User: The target is an archaeal DUF2283 domain-containing protein: MNFSFDKIANALYIRFSNEKISNSDEIVEGIIIDYGKNDNILGVEILNYTERKLNLNDLVQMNSEELIPRLAQCL

The starting nanobody is: QVQLQESGGGLVQAGGSLRLSCAVSGIFSRIRTLYWYRQAPGKQRELVAIIIRNSIIFYADSAKGRFTISRDNTKNTVYLQMDNLKPEDTAVYYCNASNNRDKYWGQGTQVTVSS

Predicted complex (target, then binder):
């Protein structure tokens, strides 16, 4: 699991896999799921990250099935 | 083209139950994320529930413990089971689907809960 923060976009990228992204869905405003060709979840993109008051230490301990509902709930 | 048609709304007494259905025409298997929203008169539309694929489910706080979202890929249908209904659940309920950047909305179904 790799984390990458883009200061210009104010976006945190969480990657579970290095597999090529086939497509993405914005599930709620500012939360985007990246998918591989077999509908497997490759990563999550969190826009407006610094405004969301998320604890990164909590996020690094989660798998995709825990993380995505947690992020949708903060909206 | 993907088209969504909600059904199952109606008038129900408080404490009662309804099951909403959203029939999806077109390429249902390519739709990963399905939603229920609702809009009460004079209020902004609010999210009720999300189902991603067949397993990742989120509920708004107002729906937790009372509402259940589910998906039947053999019938190309998403459901919202609503139990222990309250007058504040009165709204037009919309199903919504997204795939990539494409978003598809249904026409809505009215749910009215009498006290």
């Amino acid at each position: 699991m790799n984390f990458s923060f883009d200061k210009i976009a104010n976006a945190l990228y969480i990657r579970f896999s290095n597999e090529k992204i086939s497509n993405s869905d914005e599930i709620v405003e500012g939360i985007i799921i990246d998918y591989g060709k077999n509908d497997n979840i490759l990563g999550v993109e969190i826009l407006n990250y610094t405004e969301r008051k998320l604890n990164l230490n909590d996020l690094v301990q989660m798998n995709s099935e825990e993380l995505i509902p947690r992020l949708a709930q903060c909206l | 083209q993907v088209q969504l048609q909600e059904s199952g709304g109606g008038l129900v007494q408080a404490g009662g139950s309804l099951r909403l259905s959203c029939a999806v025409s077109g390429i249902f298997s390519r739709i990963r994320t399905l939603y229920w929203y609702r809009q009460a008169p004079g209020k902004q539309r609010e999210l009720v529930a999300i189902i991603i694929r067949n397993s990742i489910i989120f509920y708004a706080d107002s729906a937790k413990g009372r509402f259940t979202i589910s998906r039947d890929n053999t019938k190309n249908t998403v459901y919202l089971q609503m139990d222990n209904l309250k007058p504040e659940d009165t709204a037009v309920y919309y199903c919504n689907a997204s795939n990539n950047r494409d978003k598809y909305w249904g026409q809505g179904t009215q749910v009215t809960v009498s006290s």

Where do they meet?

Advisor: With each chain numbered sequentially, the modelled site spans the target's acidic strand around D25 and I27, nearby I33, Y35, D39 and I41, and a helical patch including I68, P69, A72 and Q73. The binder's CDR1 and CDR3 meet the strand, while CDR2 reaches across to the helical patch. All structures and effects on binding here come from computation, not measurement.

User: What do T33->V and Y35->T in CDR1 do, together with F58->S in CDR2?

Advisor: This variant ranks better and becomes the incumbent, the design that further changes build on. V33 rests against target D25 and I27, which threonine only grazed. Binder Y35's backbone hydrogen bond and packing with target I27 disappear, but binder I50 now meets that residue. S58 trades the ring's contacts with target A72 and Q73 for a hydrogen bond to the P69 backbone. No single change can be credited.

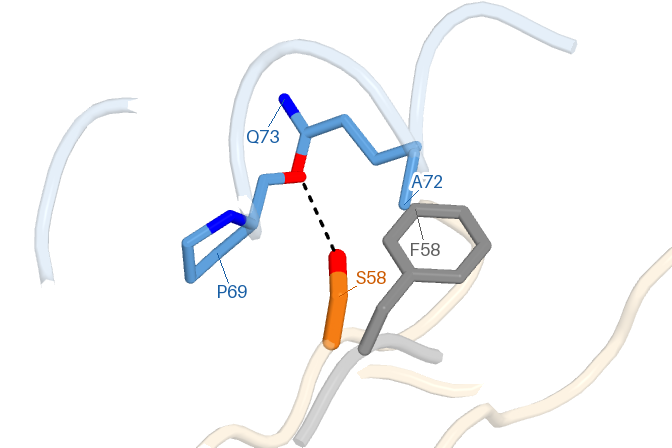
F58->S beside target P69, A72 and Q73, with the old side chain gray, the new one orange and target residues blue. The close-ups each come from a single predicted structure, whose polar contacts are dashed; the text counts only contacts that most of the models share.

User: And I57->T in CDR2?

Advisor: It ranks about the same, so I57 stays. Either side chain only brushes target P69, which suggests little is at stake.

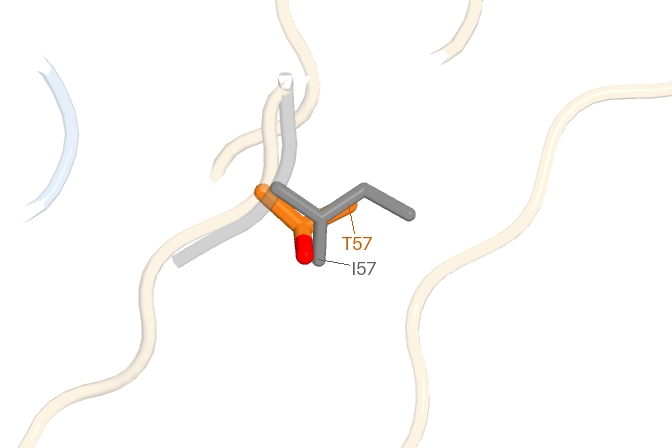
I57->T, with no target residue near enough to draw.

User: How about R32->Y, I52->W and N99->Y, one in each CDR?

Advisor: The variant ranks far worse and is dropped. It has no reliable modelled placement. In the incumbent, R32 forms salt bridges with target D25 and D39, and I52 sits against target I27 and I33, while N99 hardly participates. Lost charge or added bulk could be responsible.

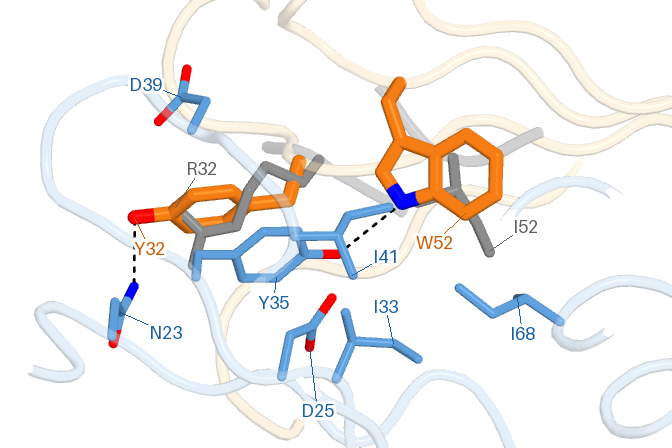
R32->Y and I52->W near target D25, I33, Y35 and D39.

User: What about N99->K, N100->G and K103->E in CDR3?

Advisor: They are predicted to destabilize the complex, so the incumbent holds. The binder shifts: K99 only skims the strand, and G100 makes backbone hydrogen bonds with target E26, I27 and E29, where asparagine bonded to D25 and E26. E103 loses lysine's bond to the target E26 backbone, and binder R32 loses its bridge to target D39. Glutamate may be unwelcome near this acidic strand.

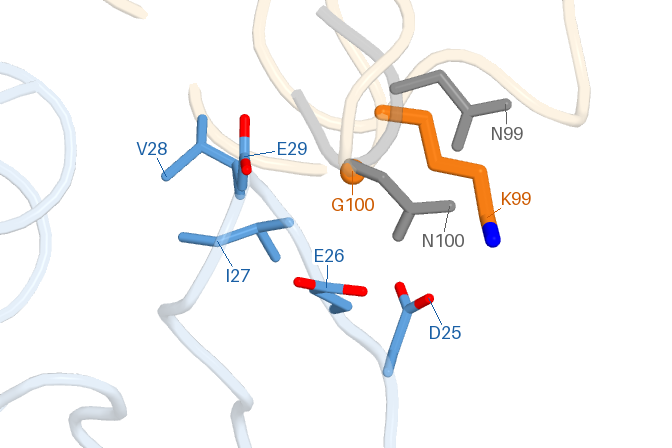
N100->G and N99->K along target D25 to E29, with the old binder laid onto the new pose.

User: And R32->S with K103->S?

Advisor: That ranks far worse. No trustworthy pose emerges, but the pair removes two positive charges facing an acidic surface, and serine is probably too short to replace either residue's contacts.

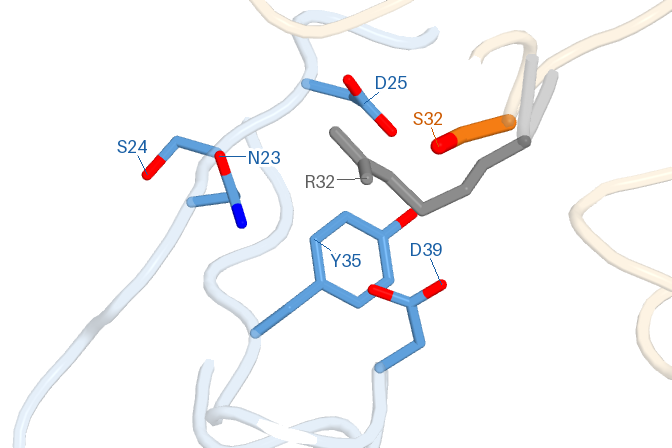
R32->S near target D25, Y35 and D39, with the variant laid onto the earlier design's pose.

User: What if N100->G and K103->E come without the change at 99?

Advisor: The variant ranks far worse than the incumbent, and its placement is uncertain. Since the version with K99 loses less, that lysine seems to soften the damage, perhaps by restoring some positive charge. The effects of G100 and E103 remain entangled.

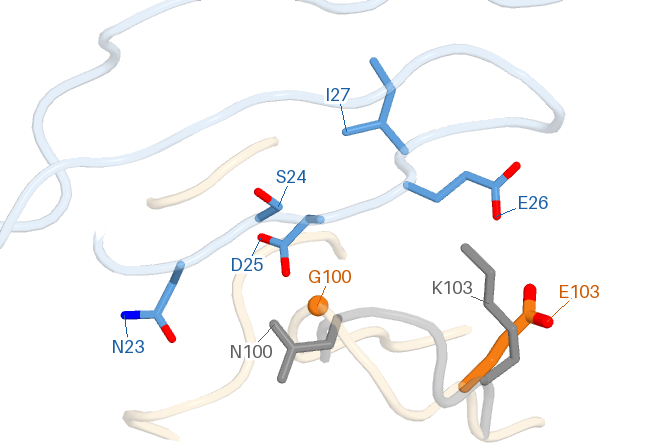
N100->G and K103->E near target D25, E26 and I27, with the variant laid onto the earlier design's pose.

User: How do R32->T, I52->V and I56->V fare?

Advisor: They rank worse, with no dependable pose to interpret. Threonine cannot form arginine's salt bridges, and the valines trim CDR2 side chains that cover target I27 and I33 (from position 52) and I68 and P69 (from 56). Any of these losses might matter.

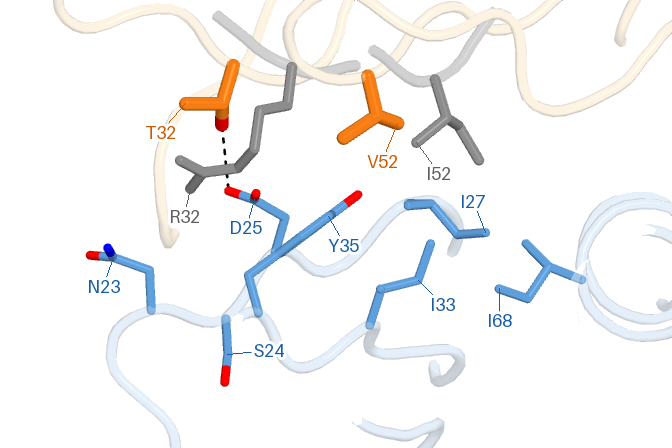
R32->T and I52->V near target D25, I27, I33 and Y35.

User: And R32->H, I52->F and N100->T?

Advisor: This set is predicted to destabilize the complex greatly. Its contacts cannot be assigned with confidence. Histidine is shorter than arginine and mostly neutral, so it probably serves the target aspartates poorly, though the other two changes may contribute.

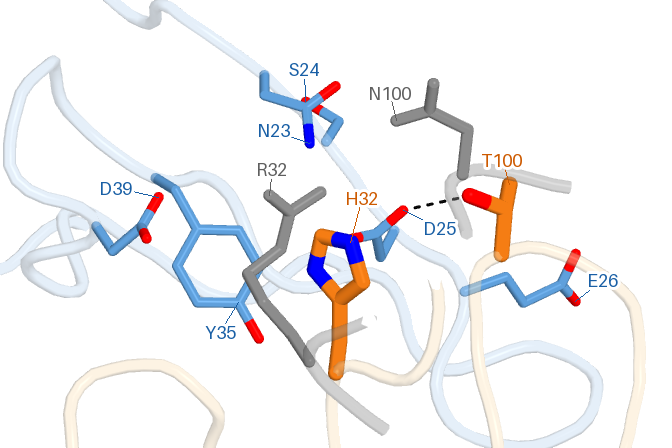
R32->H and N100->T near target D25, E26, Y35 and D39.

User: What happens with R32->Y plus R53->K in CDR2?

Advisor: The variant ranks worse. The binder docks differently, with Y32 lying along target D25, E26 and I27. R53 had bonded to the backbone of target D39 and touched I41, whereas K53 pairs with target D25. Lysine may partly fill the role R32 vacates.

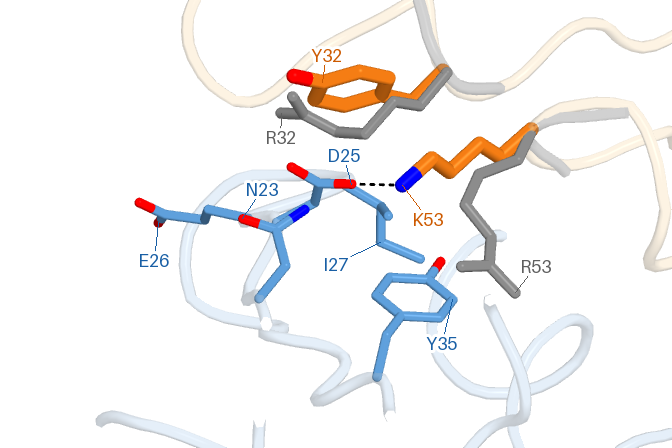
R32->Y and R53->K near target D25, E26 and I27, with the old binder laid onto the new pose.

User: What does I52->P do alone?

Advisor: It ranks far worse. With no convincing pose, the cause is an inference: proline may give up isoleucine's hydrophobic fit against target I27 and I33, or distort the CDR2 backbone.

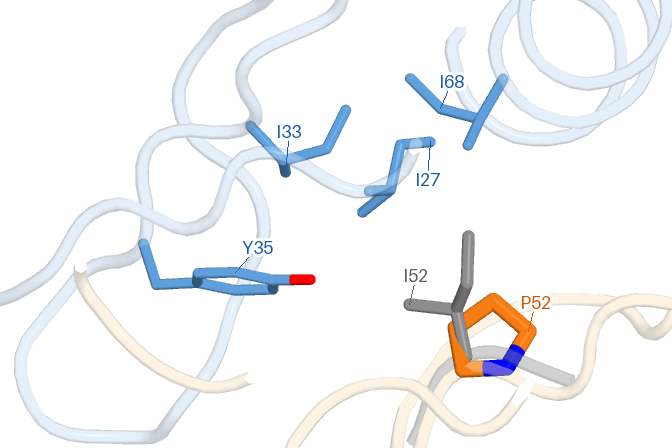
I52->P near target I27, I33, Y35 and I68.

User: And I52->G with S58->M?

Advisor: A large destabilization is predicted, and the binding geometry is unresolved. Glycine removes the side chain that meets target I27 and I33, while methionine lacks the hydroxyl for bonding to the target P69 backbone. Either could be costly.

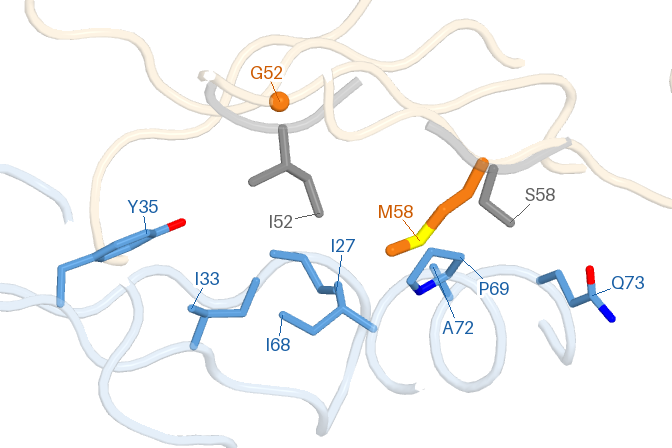
S58->M and I52->G near target I27, I33, P69 and Q73, with the variant laid onto the earlier design's pose.

User: How about R101->T in CDR3?

Advisor: The ranking is essentially unchanged, and the incumbent stays. Neither residue keeps a lasting contact with the target, suggesting that the value of a positive charge depends on where it sits.

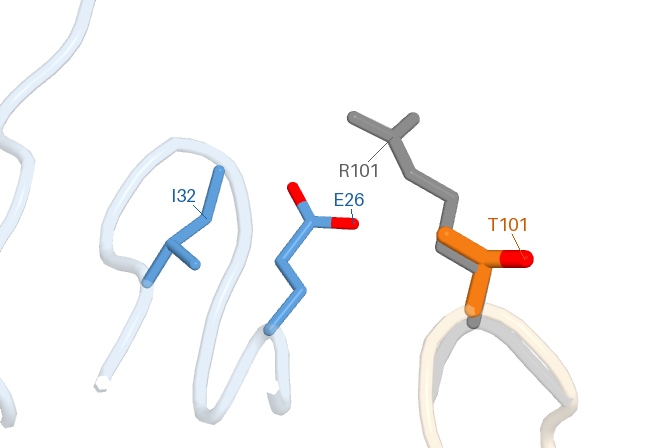
R101->T with target E26 and I32.

User: And S98->R in the same loop?

Advisor: It is predicted to stabilize the complex and joins the incumbent. Serine scarcely reached target E26. Arginine forms a salt bridge with it, hydrogen bonds to the backbone of E26 and I27, and lies against I27 and V28. Its long, positively tipped side chain seems suited to this mix of acidic and hydrophobic residues, even though binder K103 loses its own bond to target E26.

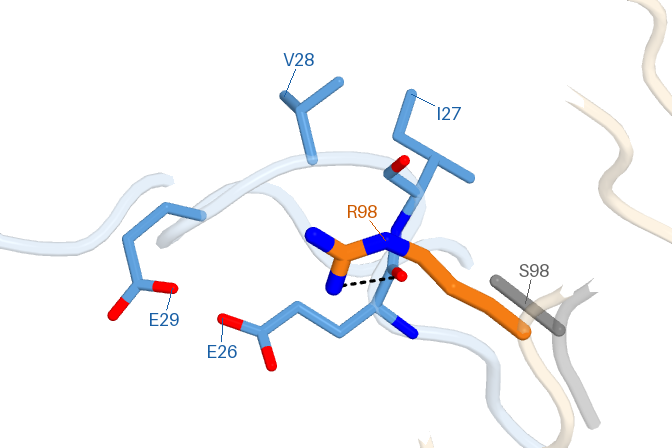
S98->R beside target E26, I27, V28 and E29.

User: What about I50->F in CDR2?

Advisor: It ranks far worse than the new incumbent. Isoleucine touched target I27, but the ring meets target I68 and A72 instead. Binder I52 loses target I33, binder S58 its bond to target P69, and binder R98 its contact with target V28. The extra bulk probably unsettles its neighbours.

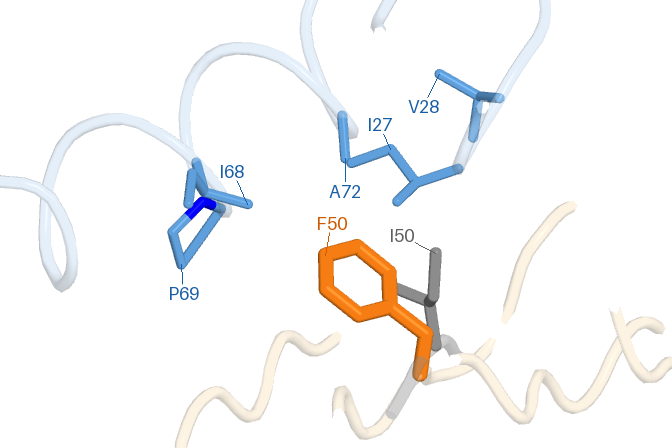
I50->F among target I27, V28, I68, P69 and A72.

User: What does R32->F do by itself?

Advisor: It is predicted to destabilize the complex severely. The salt bridges to target D25 and D39 vanish, and the ring settles along target D25 to I27 as the binder shifts. Binder R53 leaves target D39 and I41 for D25. Aromatic packing apparently cannot replace the charge pairing.

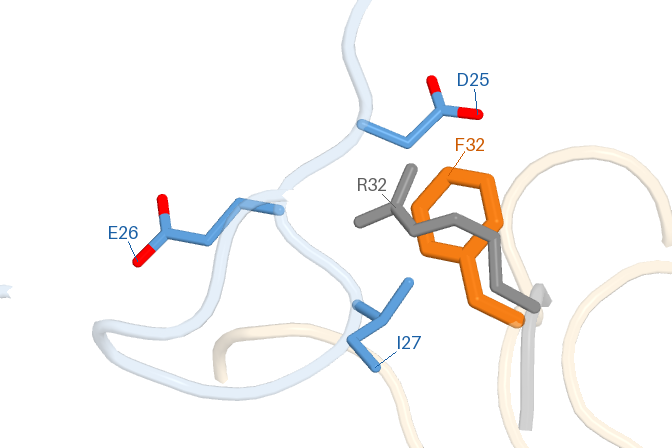
R32->F by target D25, E26 and I27, with the old binder laid onto the new pose.

User: And R32->Y, I52->L and R53->N?

Advisor: Together they rank far worse, with no credible placement. Both arginines that face target D39 are gone, and the side chain against target I27 and I33 changes shape, so the blame cannot be divided.

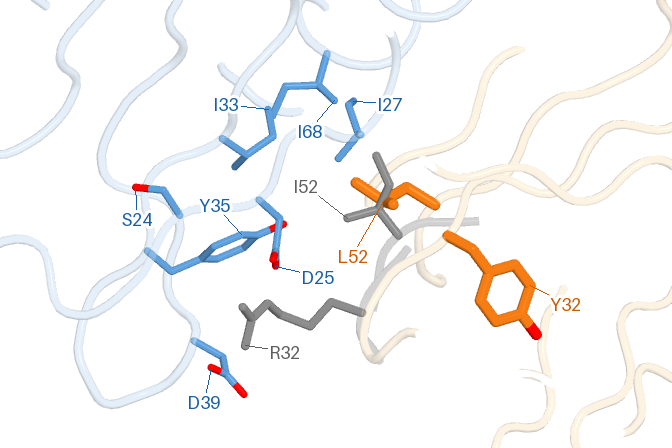
I52->L and R32->Y near target D25, I27, I33 and D39.

User: How do R53->F and Y59->W in CDR2 fare?

Advisor: The pair ranks far worse. F53 leans on target Y35 and D39 but loses arginine's hydrogen bond to the D39 backbone and its contact with I41. Y59's backbone bond to target Q73 disappears with tryptophan, and binder I52, I56 and R98 each lose packing. Either ring might disturb the fit.

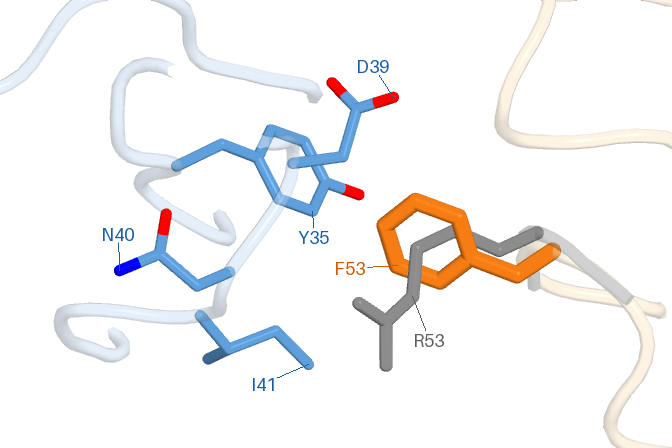
R53->F beside target Y35, D39, N40 and I41.

User: And R53->L with N100->G?

Advisor: This variant ranks better and becomes the incumbent. L53 gives up the hydrogen bond to the target D39 backbone but nestles against target Y35, D39 and I41, suggesting that a compact hydrophobic residue suits this spot. G100 keeps the bonds to target D25 and E26, which use the binder's backbone. Neither change is tested alone.

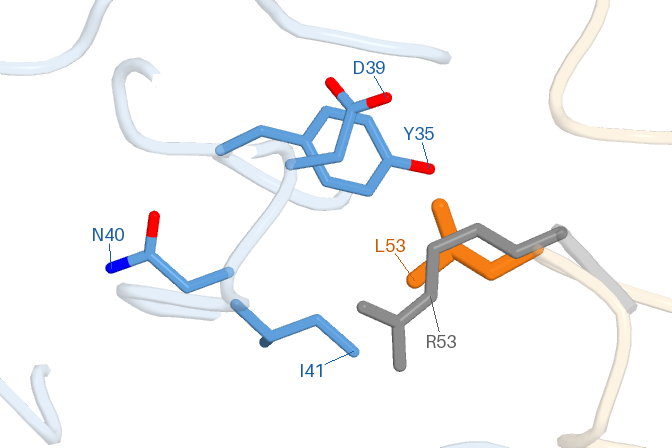
R53->L beside target Y35, D39, N40 and I41.

User: What about R32->D?

Advisor: It ranks far worse, so R32 stays. Aspartate puts a negative charge near target D25, probably turning attraction into repulsion. The binder shifts, and D32 touches target I27 while binder I50 and I52 lose it.

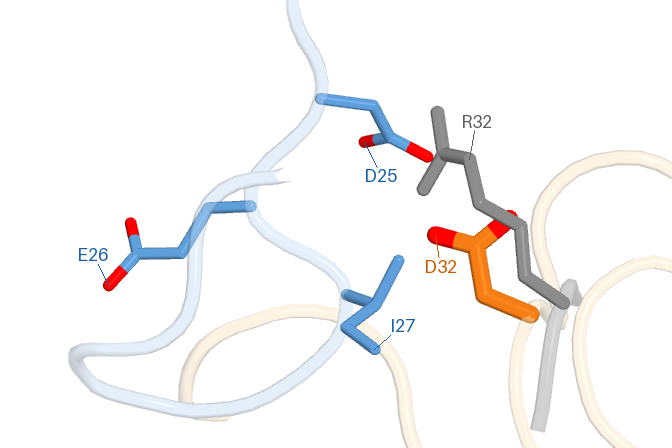
R32->D by target D25, E26 and I27, with the old binder laid onto the new pose.

User: Which design is best overall?

Advisor: The one carrying T33->V, Y35->T, R53->L, F58->S, S98->R and N100->G, which ranks far better than the start and has a confidently predicted interface.

Its sequence is: QVQLQESGGGLVQAGGSLRLSCAVSGIFSRIRVLTWYRQAPGKQRELVAIIILNSIISYADSAKGRFTISRDNTKNTVYLQMDNLKPEDTAVYYCNARNGRDKYWGQGTQVTVSS

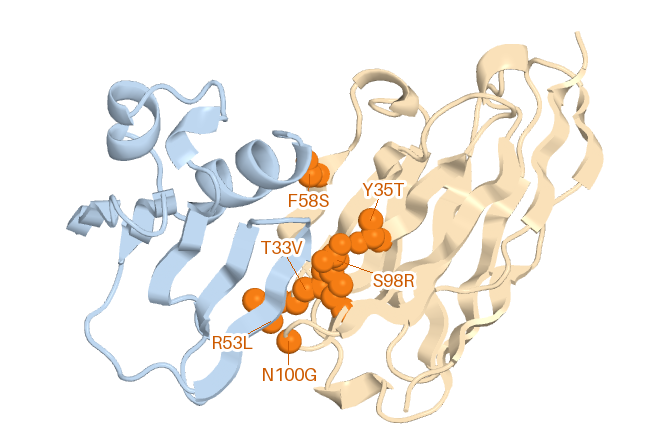
The final complex, with the target pale blue, the binder pale orange and side chains that differ from the start as orange spheres.

User: What does this target want from a binder?

Advisor: The predictions favor arginine at binder position 32, bridging target D25 and D39, and at 98, gripping the target strand from E26 to V28. They favor moderately sized aliphatic side chains for packing: V33, I50 and I52 around target I27, L53 against target Y35 and I41, and I56 against target I68 and P69. Hydrogen bonds complete the interface, from the small polar S58 to target P69 and Q73, from the Y59 backbone to target Q73, and from the G100 backbone to target D25 and E26.

They disfavor phenylalanine at binder position 50, proline at 52, and an aromatic or acidic residue at 32. Every variant replacing R32, I52 or K103 ranks lower, as does the one with new rings at 53 and 59, though much of that evidence comes from combined changes.